The lone histidine in the binding site of this target, a DUF4402 domain-containing protein from Bacteroidota, sits on a loop that pairs backbone to backbone with a 64-residue minibinder. All structures and binding outcomes here are computed rather than measured.

Target sequence: MRTLKFIFLTAILTGIFHMSAAQNPSSFATSIDGEASITLGIDLRIEKLTDLHFGNIMSQSSGGSVTLNPSTGNVTASSGSFQFMGTSTAATFMLTGLPGQSFLISSGSYPTQITLKNENNYTMTVNNFQFDPSSGQIGNDGTAILKLGGTLNIAANQPGGNYSNTSDLTVTITYQ

Starting binder: MERRREVSRRREEFLDEDGNISLIVTPIVYELDDGSYVQDIHLIIPVDVRILTPEEFLEELERQ

The two are predicted to dock like this:
């Protein structure tokens, strides 16, 4: 009994050291101290791989909307007609956690609509945010990929420029 | 329904190559009434598009 406890504890400490100076072993250790266990036992990490970027879109004399597909990152007109140039991307994230742990993005955890502004304070809106997926599990490799798209609303003769919002698309991911 | 006690919070900002905020991430750990734990991650996600007038679109095509 005592020998097995020391072997188990040594294996945990050895595992931490093998995760080395470049890695944080926060999700692998069972803490003897309750505060350390809380900190180390739940550690969903996230890395952004690509931005939510609708690309370059020519304004038209009539308005409409374009939809960015979260799965493909492609933009297509969902009403009206538009010409596109350059590259569009879904917002893409790599989640890291314990294999098989669940994650969820609740429909109430992000806005229904945000406003983008250009250099001259002209505006447009983005709505209908779509996640691929909106729930799932961390894979056997300790990772999962999350993608986000939406619908951009474009006015007739939309003024040119760079439209952005860096503050209002707030999203909550729940990790269990 | 679910009662939660916040036990940990850590806000991190990630910057792009130009020094602009690329992502804001706030992991939050809660303790539930049954003694189990849940983690929320709060994200602030930048969104952008470039709109070209027909004249600008033509000029951009000529550069390509």
């Amino acid at each position: 009994m005592r020998t097995l406890k020391f072997i188990f504890l040594t294996a945990i400490l050895t595992g931490i050291f093998h995760m080395s100076a470049a890695q944080n072993p926060s999700s692998f250790a069972t803490s003897i101290d309750g505060e350390a266990s809380i900190t180390l036992g739940i550690d969903l990490r996230i890395e952004k791989l690509t931005d939510l970027h609708f690309g370059n879109i020519m304004s038209q004399s009539s308005g409409g909307s374009v939809t960015l597909n979260p799965s493909t990152g492609n933009v297509t007109a969902s009403s009206g007609s538009f010409q596109f140039m350059g590259t569009s991307t879904a917002a893409t994230f790599m989640l890291t956690g314990l294999p098989g742990q669940s994650f969820l993005i609740s429909s109430g955890s992000y806005p229904t609509q945000i406003t983008l502004k250009n250099e001259n304070n002209y505006t447009m809106t983005v709505n209908n945010f779509q996640f691929d997926p909106s729930s799932g599990q961390i894979g056997n490799d300790g990772t999962a990929i999350l993608k986000l798209g939406g619908t951009l609303n474009i006015a007739a003769n939309q003024p040119g420029g760079n439209y952005s919002n860096t503050s209002d698309l707030t999203v909550t991911i729940t990790y269990q | 329904m679910e009662r939660r006690r916040e036990v940990s919070r850590r806000r991190e900002e990630f910057l792009d190559e130009d020094g602009n905020i690329s992502l804001i991430v706030t992991p939050i750990v809660y303790e539930l009434d049954d003694g189990s734990y849940v983690q929320d991650i709060h994200l602030i996600i930048p969104v952008d598009v470039r709109i070209l007038t027909p004249e600008e679109f033509l000029e951009e095509l000529e550069r390509q």

That histidine is target H53. Binder strand 4 runs between its segment and the one around target Y163, strand 3 pairs with the target's last strand, and a helix rests on target M85. Each mutant is built on the best design so far, the incumbent, and compared with it.

## Q39I/D40V

This mutant is predicted to be tolerated, and the start remains the incumbent. On strand 3, Q39 gives up its side-chain hydrogen bond to the target L44 backbone, while isoleucine packs against target L40 and L44. V40 loses the bond to target T174. New nonpolar contact may offset the lost polar bonds.

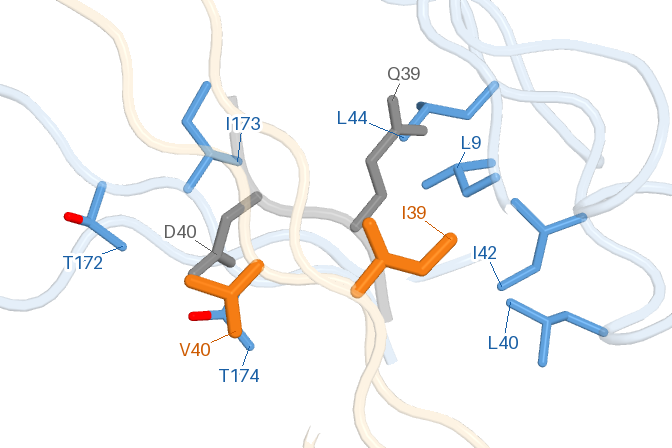
Q39I/D40V near target L40, L44 and T174, with old side chains gray, new ones orange and target residues blue. The close-ups each come from a single predicted structure, whose polar contacts are dashed; the text follows the consensus of the predictions, so the two can differ.

## L43P/I51V

The ranking hardly moves, so neither change is kept. Proline lacks a backbone NH and usually suits strands poorly, yet P43 retains a backbone bond with target V171 and contact with I46 and I173. On strand 4, V51 keeps isoleucine's neighbours and adds target S59.

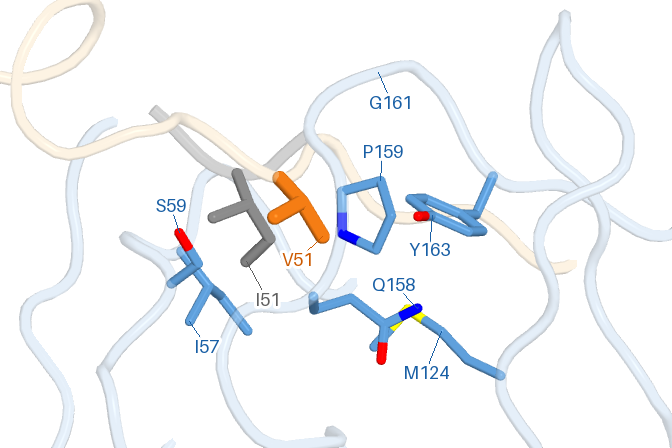
I51V among target S59, M124, Q158 and Y163.

## V7Q/I44M

The pair is predicted to be harmless but is not adopted. Position 7, on strand 1, makes no lasting target contact either way. On strand 3, methionine lies against target S167 and T170 as isoleucine does, so its extra length seems to add little.

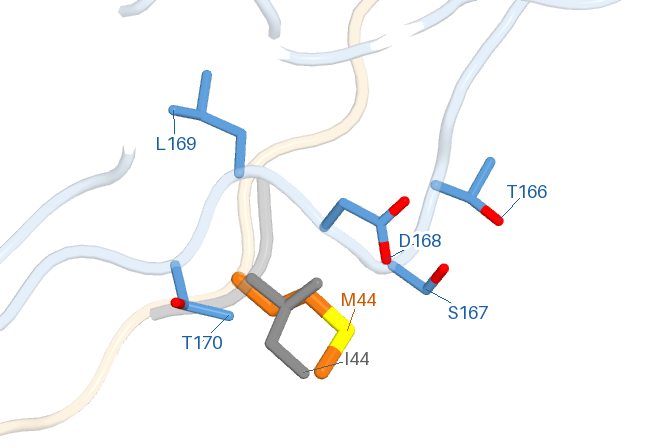
I44M beside target S167 and T170.

## L43R/D48A

This mutant ranks lower than the start. Arginine brings a charge beside target I46 and F93 and loses leucine's contact with target I173. A48 preserves the backbone pairing but drops the hydrogen bond to target H53. Either change could be responsible.

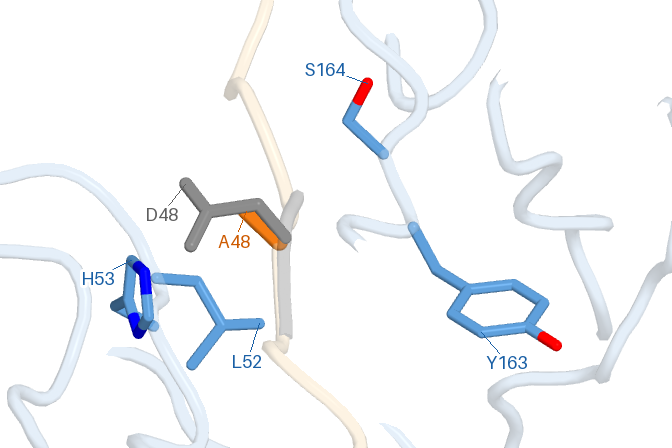
D48A beside target L52, H53 and S164.

## Q39F/I51N

Together these are predicted to be severely damaging. In the start, Q39 bonds to the target L44 backbone and I51 nestles against target M124 and Y163. The mutant cannot be placed reliably on the target, so there are no new contacts to explain the drop.

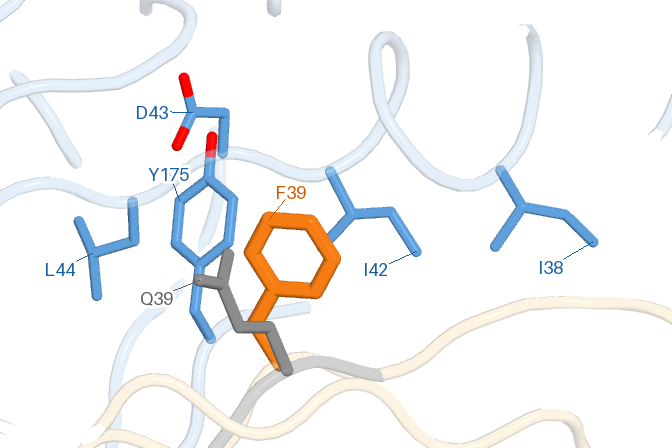
Q39F laid onto the earlier design's pose, near target I42, L44 and Y175.

## I41V/P46K

This pair is predicted to be advantageous and becomes the incumbent. The smaller V41 still reaches target L44 and I46 from strand 3. In the loop between strands 3 and 4, K46 keeps target T166, adds contact with target D51 and forms a backbone bond with target L52. Replacing proline frees a backbone NH, which plausibly helps, though neither change is tested alone.

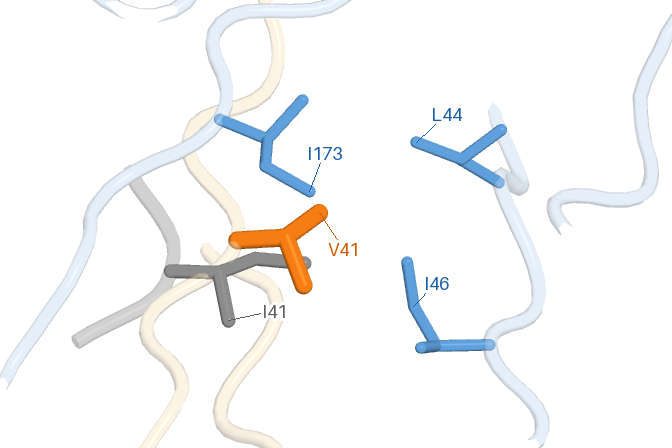
I41V against target L44, I46 and I173.

## E12L/E31D

The mutant ranks below the new incumbent. On strand 1, E12 forms a salt bridge with target R45, whereas leucine finds no stable partner. Position 31, on strand 2, has none before or after. The lost bridge is a likely cause, although binder V29 and Y37 also let go of target I42.

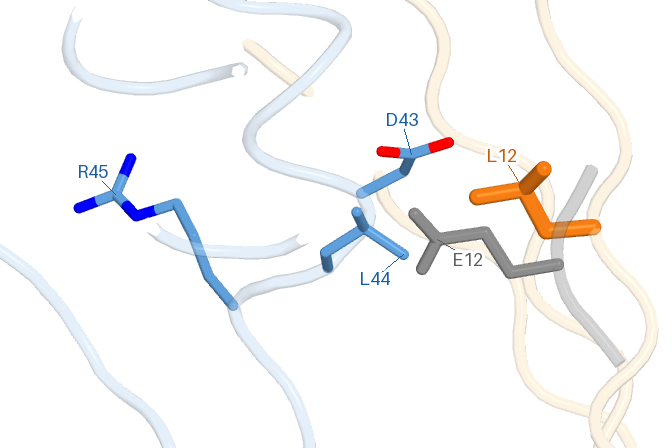
E12L near target D43, L44 and R45.

## F14W/F57Y

These aromatic swaps are predicted to be tolerated, leaving the incumbent in place. Either ring at position 14, on strand 1, only grazes target I46. In the helix, Y57 keeps target M58, Q83 and M85 but loses F84, suggesting some latitude in this patch.

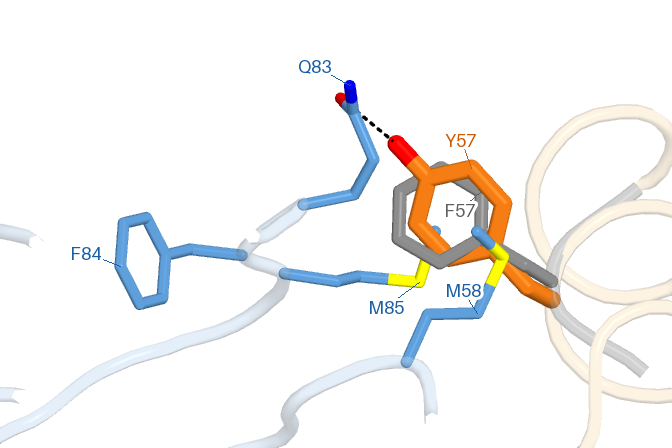
F57Y against target M58, Q83, F84 and M85.

## Y37Q/K46N

This combination is predicted to be harmful. On strand 3, Y37 covers target L40 and I42, while glutamine reaches only I42. N46 retains lysine's contacts, including the backbone bond with target L52. Reduced hydrophobic cover may matter, as may the missing positive charge near target D51.

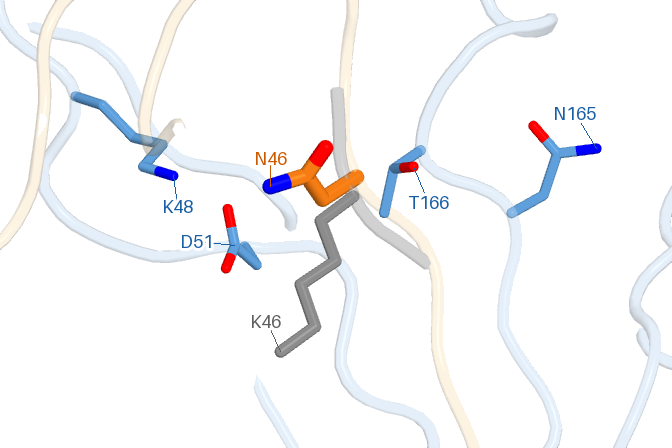
K46N near target K48, D51 and T166.

## R9E/I51N

The result ranks lower. Position 9, on strand 1, merely brushes the target in both forms. N51 exchanges isoleucine's packing around target M124 and Y163 for hydrogen bonds to target S59 and the G160 backbone. The binder also adopts a different pose, making a local explanation uncertain.

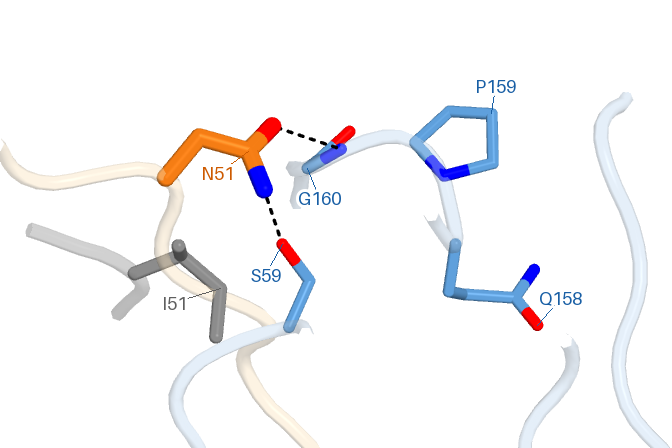
I51N near target S59 and G160, with the old binder laid onto the new pose.

## L43E/L52Y

This mutant ranks far lower, and its pose shifts. E43 bonds to the target K48 backbone but leaves target I173. On strand 4, Y52 keeps its backbone bonds and adds contact with target N56 and M85. As with L43R, a charge at 43 may fit poorly beside the target's isoleucines, though both mutants carry a second change.

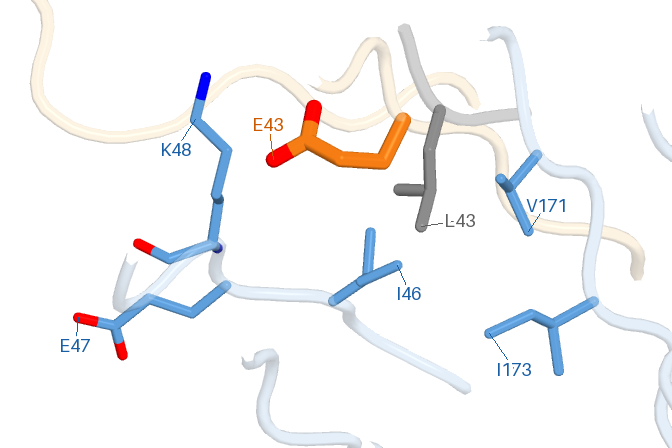
L43E among target I46, K48, V171 and I173.

## R10M/I45E

The pair is predicted to be harmless, without displacing the incumbent. On strand 3, I45 lies against target F93, L169 and V171. Glutamate keeps F93 and L169 while gaining a salt bridge with target K48 and a bond to the target L52 backbone, partners that may compensate for putting a charge there. On strand 1, M10 loses arginine's salt bridge with target D43.

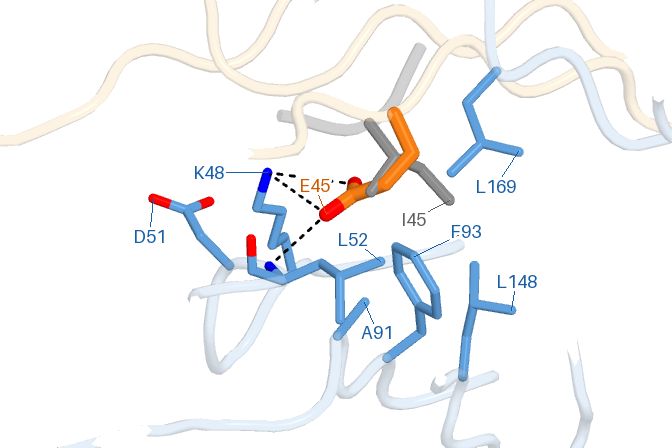
I45E among target K48, L52, F93 and L169.

## Q39E/V49A

These changes are predicted to be helpful, and both carry forward. E39 retains glutamine's contacts despite sitting near the like charge of target D43. On strand 4, A49 keeps target F54 but loses I57 and L152. Nearby, binder R50 gains target N162 and binder I51 gains target I154. A smaller side chain might let the strand settle differently, but the contacts do not clearly explain the gain.

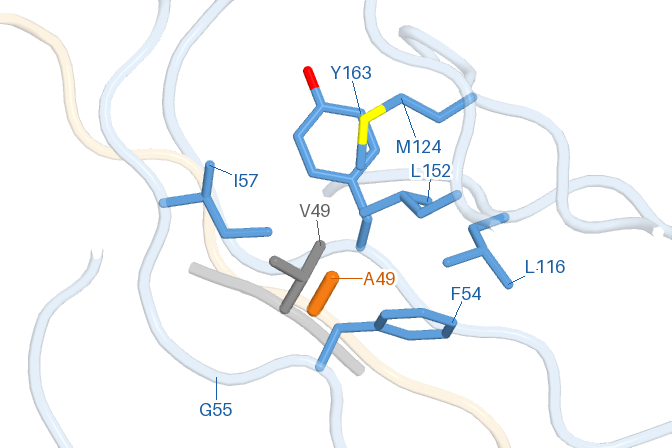
V49A among target F54, I57, L152 and Y163.

## Y37F/L52S

Against the updated incumbent, this ranks lower. F37 covers target L40 and I42 just as tyrosine does. Binder S52 keeps its backbone pairing but replaces packing against target N56 with a hydrogen bond, and binder R50 loses target N162. That points tentatively to the serine.

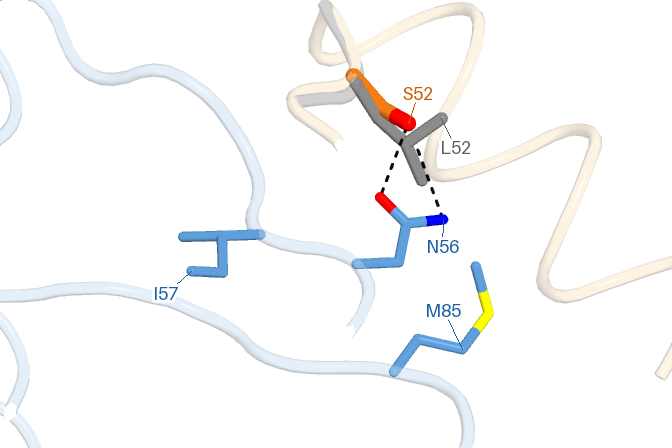
Binder L52S near target N56, I57 and M85.

## D48S/I51S

The double serine mutant ranks higher and takes over as incumbent. S48 still hydrogen-bonds to target H53 and removes a negative charge close to target D51. S51 gives up contact with target M124 and I154 but bonds to the backbone of target Q158 and P159. Relieved repulsion and a small hydroxyl that fits the loop could both contribute.

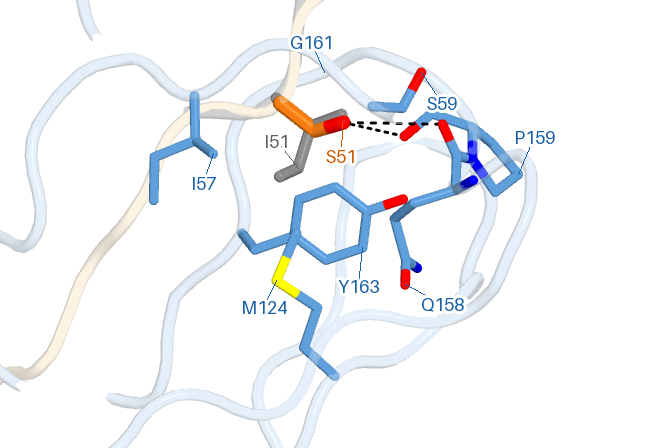
I51S among target M124, Q158, P159 and Y163.

## V47T/S51T

These changes are predicted to be damaging. On strand 4, T47 puts a hydroxyl among target L52, F54, I114 and L116 and loses L169, probably an unfavorable burial of a polar group. T51 regains target M124 but loses the bond to target Q158, so it may share the blame.

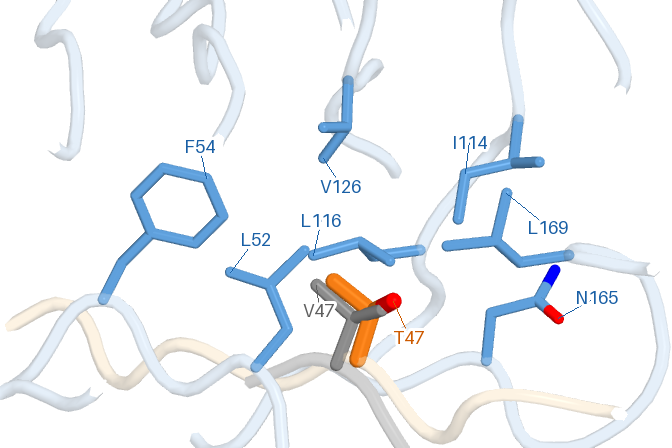
V47T among target L52, F54, I114, L116 and L169.

## E39Y/I44T

This mutant falls far lower in the ranking. Y39 touches target I38 and Y175 but lacks glutamate's bond to the target L44 backbone. T44 keeps target S167 and adds a bond to target T170. The pose shifts and binder R10 loses its salt bridge with target D43, perhaps because the bulky ring is hard to accommodate.

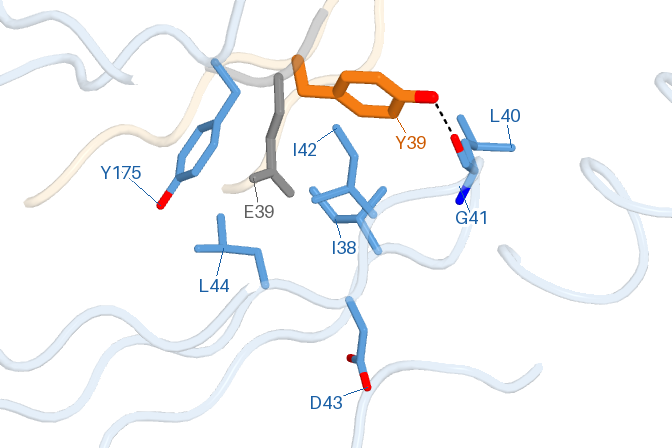
E39Y near target I38, D43, L44 and Y175.

## E39V/H42S

The pair is predicted to be very harmful. V39 rests against target L44 instead of bonding to its backbone, and the bridge from binder R10 to target D43 again disappears. On strand 3, S42 keeps a hydrogen bond to target T172 but loses histidine's packing there. Earlier mutants lose the L44 bond or the bridge without penalty, so neither loss alone is a sure explanation.

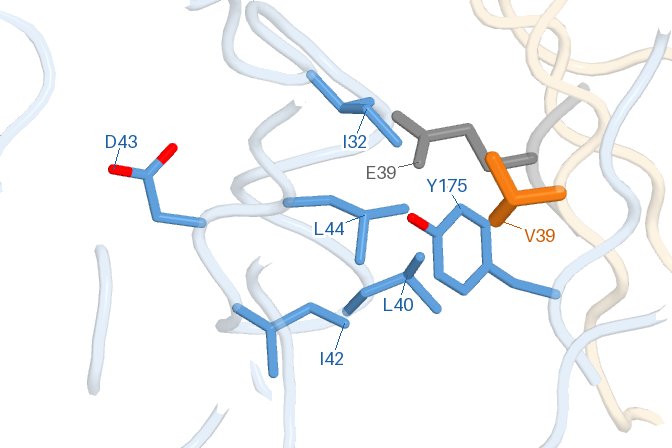
E39V near target I42, D43, L44 and Y175.

## What the predictions favor

The best design is the D48S/I51S incumbent, which carries Q39E/I41V/P46K/D48S/V49A/I51S and ranks far higher than the start, with a confidently predicted interface.

Final binder: MERRREVSRRREEFLDEDGNISLIVTPIVYELDDGSYVEDVHLIIKVSARSLTPEEFLEELERQ

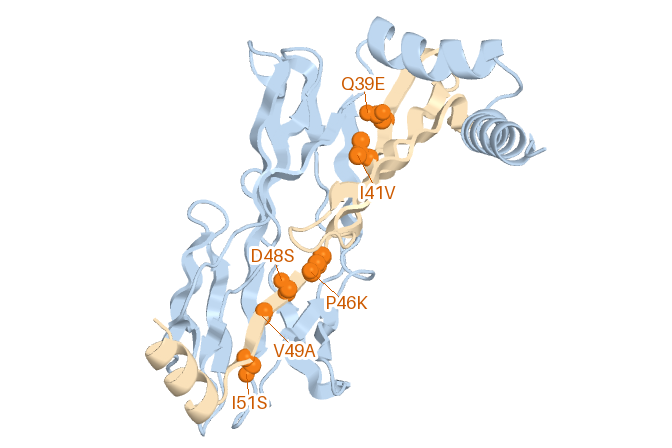
The final complex, with the target pale blue, the binder pale orange and side chains that differ from the start as orange spheres.

The predictions favor a binder that completes the target's sheet. Backbone bonds from binder positions 39, 41, 43 and 45 follow target Y175 back to L169, and positions 47 to 52 pair with target segments on both sides. Nonpolar side chains line this register: V41 on target L44 and I46, L43 on target I173, I45 on target F93, and V47 in the pocket around target F54. An aromatic at binder 57 covers target M58 and M85.

Larger and more hydrophobic is not always favored. The best design has alanine at 49, serine at 48 for target H53, and serine at 51 for the backbone of target Q158 and P159. It also has lysine in place of proline at 46, and glutamate at 39 reaching the target L44 backbone. These changes arrive in pairs, so their separate contributions are unknown.

With the same caveat, the predictions argue against a charge at binder 43, a polar group at 47, aromatics or valine at 39, and asparagine or threonine at 51. They also favor keeping binder E12, H42, L52 and a ring at 37. A charge in a hydrophobic position can be tolerated when it finds a partner, as binder E45 does with target K48.